# Side chains at a nanobody–hydrolase interface

The target is an AB hydrolase-1 domain-containing protein from a Deltaproteobacteria bacterium.

Target sequence: MPDKKMMLLHGLGVDHRMWNFTRQRLVSEAEIFAPDLPGFGFKEPFGELSSVSVETYADHVAEQIRSTGAESVALAGYSFGGTIALLTALRHPELVSSLALVCTSACWYSGREFTRPLLRAPFSNIGMLFLGVGMRWALTRYIKGKRNREVMLDMMKRADRRTEVHILNLLGDLDLRPRLTELKVPVTVIAGGRDLIAKPRHQLEFAKGIKNVDLHLEPALDHYYCVSEPRLLASRLENFLER

The binder is a 126-residue nanobody, numbered sequentially along its chain.

Starting sequence: QVQLQESGGGLVQAGGSLTLSCAVSGLNPSILTLGWFRQAPGKEREFVAAINLLLDKTYYTDSVKGRFTISRDNAKNTVFLQMNSLKPEDTAVYYCAAAYYLSLYRPYRASDFNYWGQGTQVTVSS

Predicted structure:
């Protein structure tokens, strides 16, 4: 009975392959879709970045959902992809039957407003440098095997730098916290207690704003949950699918 | 490490009242929910009440609604279960528990909780 379809959205600087370890551990019969977002992996950037908004990304995801042939999907997003999944559910509620928000935020500068300039021009290139250091640290800390590390490096290489910097600028001006009350569908929040990027306070903001929510906050996990504990993440997504 | 110690159990007549306490030590910011479970002889551990630490919302199993009240003292890191109008069916070992999980839409299960106390016996005589 293949009723359930799940779409997985990747984070900044990576592509659908970030989900590979997690997908290997899913036992559900749900059909899984993991598109590349424009500017990442094997997907060309949007042609005119100056006209690209976070809504542009959410509407693109809506088109990807429609192309599956489903009336609606369970939508999960990681980090940047989590913010886009959230906005997709707000703009296209008929397409999203349930929402998983993984290591993400409704407002990336909440609780650290003094670092907001690293999201905005001209300093967003410096912000990208710090994020790149973190991803390289995670590569050496959590990813085992030469082939797996080569895939991670290829994802980082394929990411369009102009698109990444533009996205940071967009996130520096975005606050979706006032809109969380609009969510009617079941929401599952999955996060790490040691996440320095999508901090625990960002997860509590979801729980305060969303009526139909549950929240898993793993005390020892950080922003790189998808590679450090893919078995646990798969288990959380299995439970999410059963809602 | 998170540690939970229950106290206040004992023998009470049907219709009586009892207050259980749970001293909580070693809390970390990822603990989202504190709760009470109970286990009667020959039965599985069942949910009684919970309080989420974010919104102070309380949750009760149907059989105790209106009779039991969960509360906490923020200054002392103590969780209470006030049990009124006690019935023989309330006889059980009562356990305090803590979780890295919260839900605003479904009943809690024992599998949602990460840390458990040793338990305190409550016996309600008819």

The site centres on the target's strand from Asn212 to Leu217, with nearby loops and a helical surface bearing Leu204, Ala207 and Lys208. The binder's CDR3 pairs with this strand through backbone hydrogen bonds, while CDR1 and CDR2 lie alongside. All residues numbered above 126 belong to the target.

Every structure and outcome here comes from prediction, with no binding measured.

## p.Ala99Ser/p.Leu104Asn

This mutant is predicted to engage the target more strongly than the starting design does, and becomes the running best. Both substitutions lie in CDR3. Position 99 makes no lasting target contact either way. Asn104 keeps leucine's backbone pairing and contact with Val213, and its amide adds hydrogen bonds to the backbone of Ile210, Lys211 and Val213. These may outweigh the lost contacts of Leu102 with Leu215 and Tyr105 with Asn212, although this mutant alone cannot separate the substitutions.

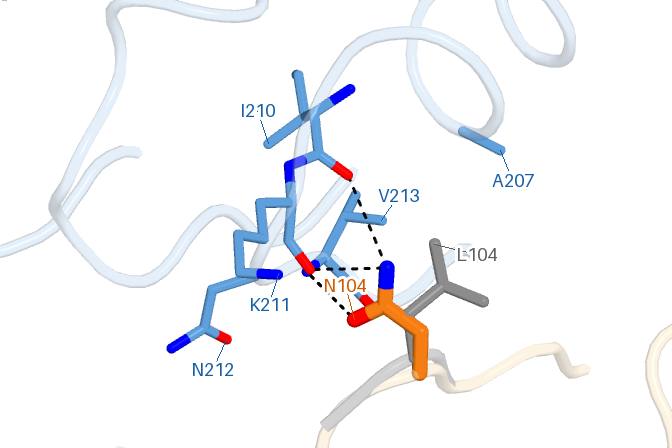
Close-up of p.Leu104Asn near target Ile210, Lys211 and Val213, with the old side chain gray, the new one orange and target residues blue. In every panel, a dashed line is a polar contact in that particular model; some don't hold up in repeat predictions, and the text doesn't count them.

## p.Tyr100Met

Applied to the running best, p.Tyr100Met yields a much looser predicted binder. Methionine still touches Pro219, but this CDR3 position loses its backbone hydrogen bond to Leu217. A flexible chain may hold the backbone in place less well than a ring.

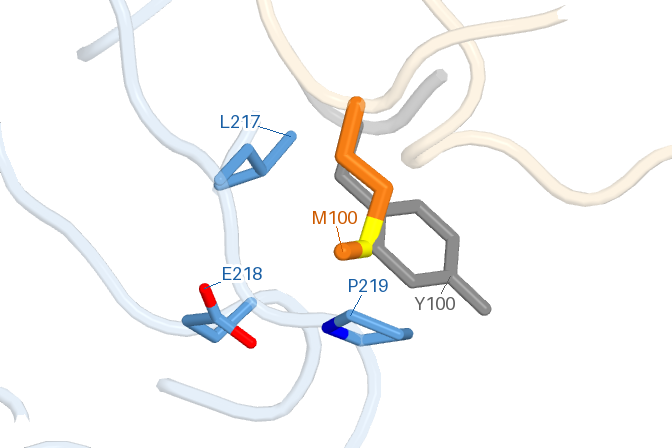
Position 100 with p.Tyr100Met, beside target Leu217 and Pro219.

## p.Tyr100His

The computed affinity of p.Tyr100His comes out about even with the running best, which stays unchanged. Histidine preserves both the Leu217 bond and the Pro219 contact, suggesting that a flat ring suffices and tyrosine's hydroxyl is dispensable.

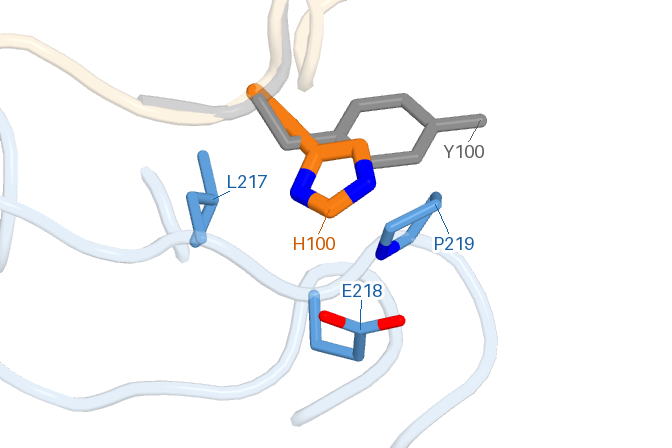
Position 100 with p.Tyr100His, beside target Leu217 and Pro219.

## p.Ser30Leu

Modelling places p.Ser30Leu above the running best, and it is carried forward. In CDR1, serine touches Leu217 and Pro219; leucine also reaches Gly193 and Pro200, while binder Tyr101 gains contact with Leu215. The larger hydrophobic side chain probably covers this nonpolar patch more fully.

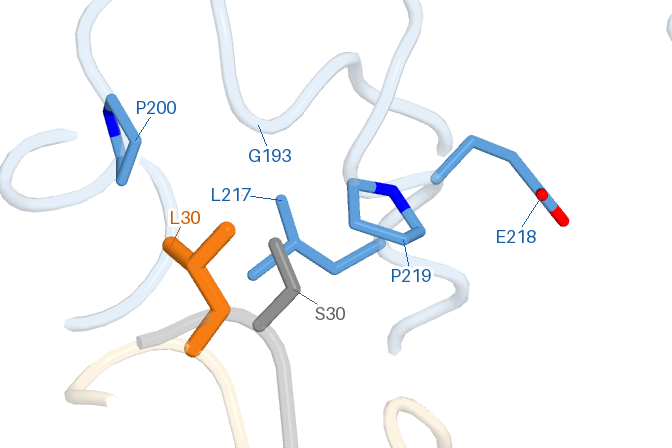
The p.Ser30Leu substitution among target Gly193, Pro200, Leu217 and Pro219.

## p.Leu102Val

The p.Leu102Val mutant is expected to engage the target far less strongly than the running best. Valine keeps the backbone bond to Leu215 and adds side-chain contact there. Binder Leu32 also gains contact with Leu204, and Tyr105 a hydrogen bond to Asp214, but Tyr100 loses its bond to Leu217. Valine's branching near the backbone may disturb the CDR3 pairing.

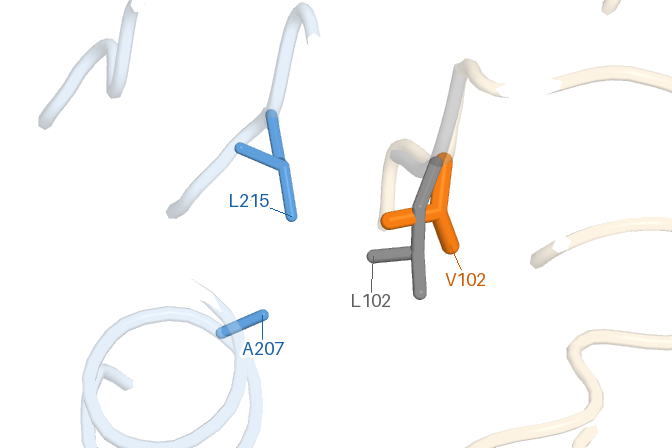
Close-up of p.Leu102Val with target Ala207 and Leu215.

## p.Leu32Ala/p.Tyr101Thr

Together, these substitutions yield a far looser binder in the model. In CDR1, Ala32 gives up leucine's contacts with Leu215 and Leu217. In CDR3, Thr101 hydrogen-bonds to His216 but loses tyrosine's bond to Asp214 and its spread across Asp214, Leu215 and His216. Binder Leu54 also leaves Ala207. Gains at Ser103 and Tyr105 apparently cannot replace the lost coverage, and neither substitution can be blamed alone.

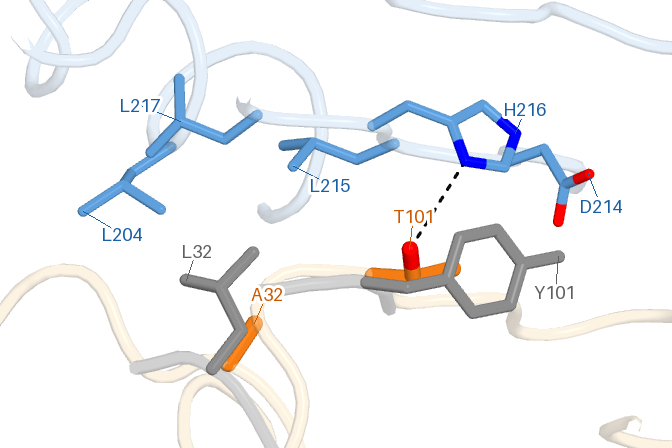
The p.Leu32Ala/p.Tyr101Thr pair with target Leu204 and Asp214 through Leu217.

## p.Leu30Glu

The predicted affinity of p.Leu30Glu falls far behind the running best. Glutamate retains Leu217 and Pro219 but loses Gly193 and Pro200, and binder Tyr105's new contacts along the strand do not compensate. A carboxylate is probably costly to bury against this nonpolar patch.

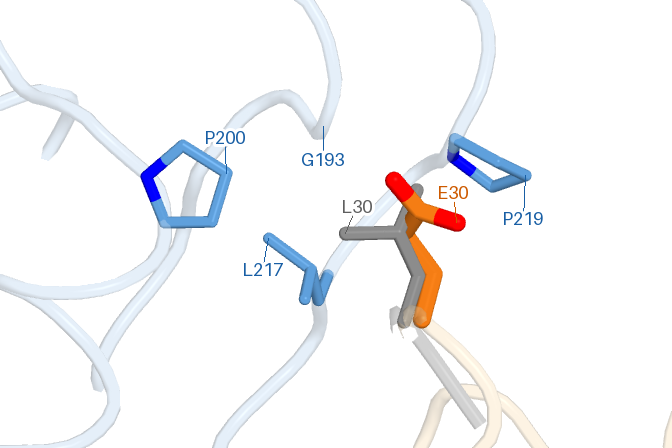
Close-up of p.Leu30Glu with target Gly193, Pro200, Leu217 and Pro219.

## p.Asn104Leu

Prediction puts p.Asn104Leu below the running best. Leucine keeps the backbone pairing with Val213 but cannot reproduce the amide's bonds to the Lys211 and Val213 backbone. Binder Tyr105 gains contacts with Val213 and Asp214, without making up the difference. Because Ser99 remains, this reversal isolates a benefit from Asn104.

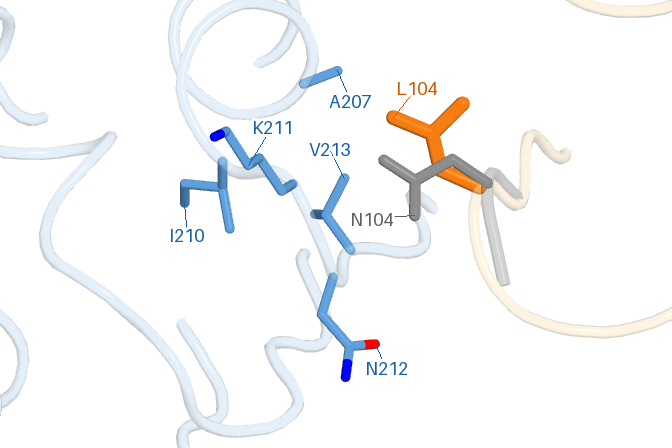
The p.Asn104Leu substitution beside target Lys211 and Val213.

## p.Tyr105Phe

The p.Tyr105Phe mutant is computed to engage the target more strongly, and becomes the running best. Removing the hydroxyl from this CDR3 residue sacrifices a hydrogen bond to Arg243, but the ring now meets Pro186, Asn212 and Val213 as well as Asp214 and Arg243. Binder Ser103 settles against Asp214, and Arg106 forms a salt bridge with it. The less polar ring seems to seat itself better.

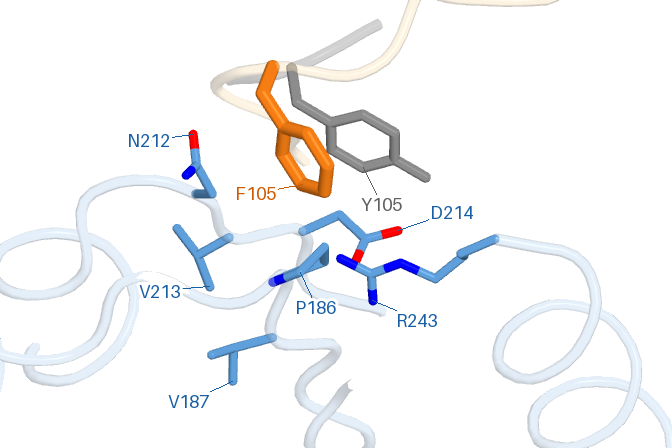
Close-up of p.Tyr105Phe among target Pro186, Asn212, Val213, Asp214 and Arg243.

## p.Phe105Glu

Introducing p.Phe105Glu yields a looser predicted binder. Of the ring's partners, glutamate keeps only Asn212, and it forms no salt bridge with Arg243. Binder Ser103 now hydrogen-bonds to Asp214, but Tyr101 loses Leu215 and Asn104 loses its side-chain bond to Val213. The position appears to reward broad nonpolar coverage.

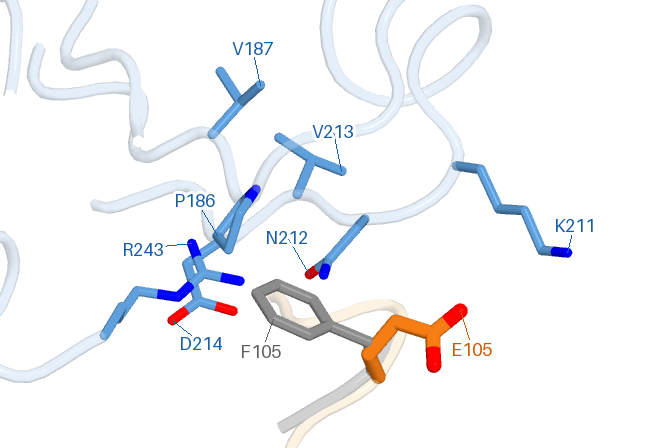
Position 105 with p.Phe105Glu, near target Pro186, Asn212, Asp214 and Arg243.

## p.Asn104Leu with Phe105 present

Here the modelled affinity of p.Asn104Leu comes out far behind the running best. The amide's bonds to Ile210, Lys211 and Val213 disappear, as do Phe105's contact with Pro186, Ser103's with Asp214, and the Arg106 salt bridge. Asn104 may therefore also position its CDR3 neighbours.

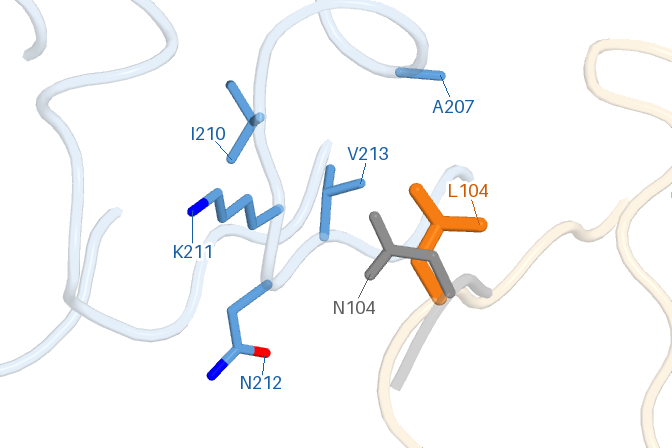
Close-up of p.Asn104Leu with target Ile210, Lys211 and Val213.

## p.Leu102Arg

The model places p.Leu102Arg far below the running best. Leucine bonds through its backbone to Leu215, but the mutant's placement is too uncertain for its contacts to be read. A long, charged side chain may simply suit this largely nonpolar spot poorly.

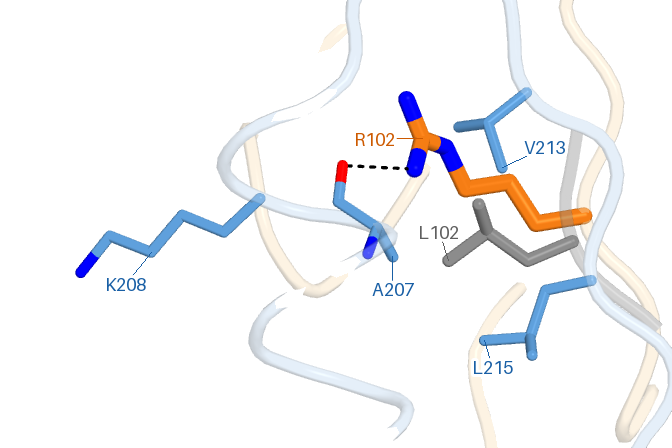
The p.Leu102Arg substitution with target Ala207, Lys208, Val213 and Leu215.

## p.Tyr101Lys

The p.Tyr101Lys mutant is predicted to engage the target much less strongly than the running best. Lysine touches His216 but loses tyrosine's hold on Asp214 and Leu215, and brings positive charge near Arg236. Binder Tyr100 also loses its Leu217 bond. Reduced coverage and repulsion plausibly both contribute.

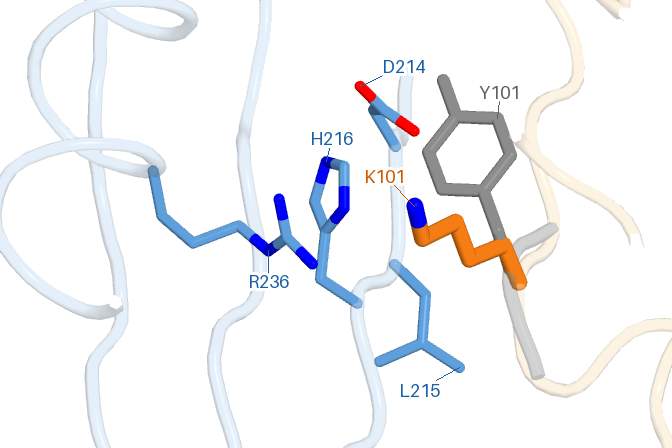
Close-up of p.Tyr101Lys with target Asp214, Leu215, His216 and Arg236.

## p.Leu55Asp

In CDR2, p.Leu55Asp yields a binder computed to be roughly equivalent to the running best, and is not kept. Leucine only grazes Lys208, and aspartate makes no stable contact despite the opposite charge. Binder Arg106 comes to rest against Asp214, to no evident benefit. Position 55 seems peripheral.

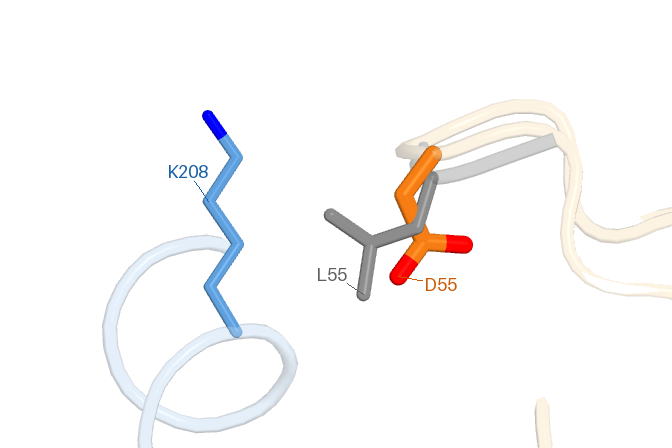
The p.Leu55Asp substitution near target Lys208.

## p.Tyr100His with Leu30 and Phe105 present

The expected affinity of p.Tyr100His again comes out about even, and tyrosine stays. Histidine retains the Leu217 bond and Pro219 contact. Elsewhere in the binder, Phe105 leaves Arg243, Arg109 approaches that like charge, and Arg106 rests against Asp214, with little net effect.

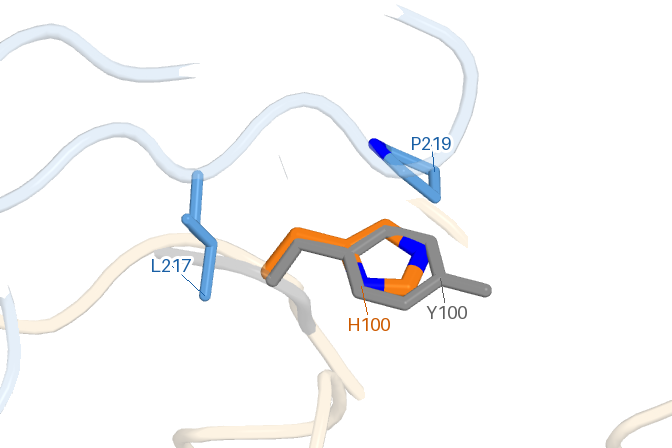
Close-up of p.Tyr100His with target Leu217 and Pro219.

## p.Ser103Tyr/p.Phe105Leu

Prediction places this CDR3 mutant far below the running best. Tyr103 keeps serine's Asp214 contact and adds a hydrogen bond to His216, while Leu105 retains all the ring's partners and adds a backbone bond to Asp214. However, binder Tyr101 trades its Asp214 bond for one to Glu218, Leu32 shifts from Leu217 to Leu204, and Tyr100 loses its Leu217 bond. The pair seems to displace the existing interface, though their separate effects are unknown.

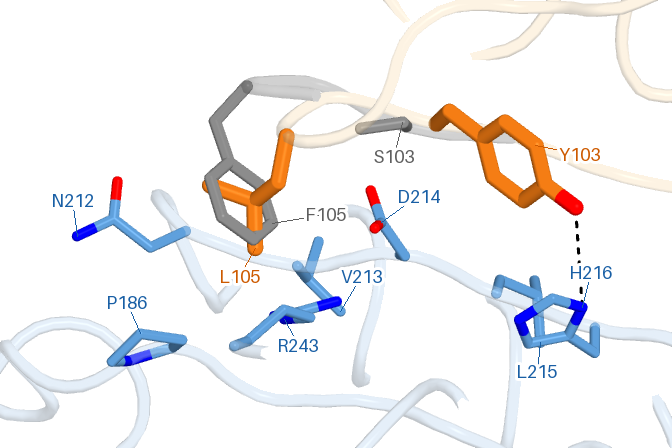
The p.Ser103Tyr/p.Phe105Leu pair with target Pro186, Asn212 through His216, and Arg243.

## What this target wants

The best design overall carries p.Ser30Leu/p.Ala99Ser/p.Leu104Asn/p.Tyr105Phe. It is predicted to bind far more strongly than the start, with a confidently modelled interface. Ser99's own contribution is never isolated.

Final sequence: QVQLQESGGGLVQAGGSLTLSCAVSGLNPLILTLGWFRQAPGKEREFVAAINLLLDKTYYTDSVKGRFTISRDNAKNTVFLQMNSLKPEDTAVYYCAASYYLSNFRPYRASDFNYWGQGTQVTVSS

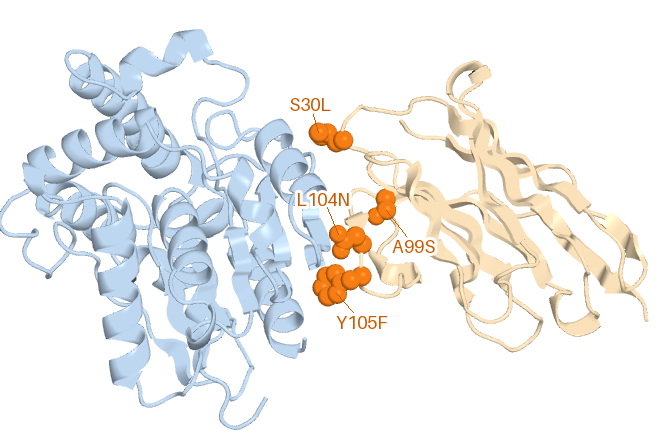
The final complex, with the target pale blue, the binder pale orange and side chains that differ from the start as orange spheres.

The predictions favor a CDR3 paired with the target strand through the backbones of binder positions 100, 102 and 104. They favor a ring at 100, tyrosine at 101 across Asp214 to His216, leucine at 102, and asparagine at 104 to bond with the target backbone. Phenylalanine at 105 covers the surface by Pro186, with Arg106 bridging to Asp214. In CDR1, hydrophobic Leu30 spans the patch between Pro200 and Pro219. Leu32 and, in CDR2, Leu54 supply further nonpolar contact, though neither is tested alone.

The predictions argue against glutamate at 30 or 105, methionine at 100, lysine at 101, valine or arginine at 102, and leucine at 104. They also disfavor shrinking 32 and 101 together, or combining Tyr103 with Leu105. Above all, avoid disturbing the strand pairing: every mutant seen to lose the backbone bond to target Leu217 is predicted to bind far more weakly, whatever contacts it gains.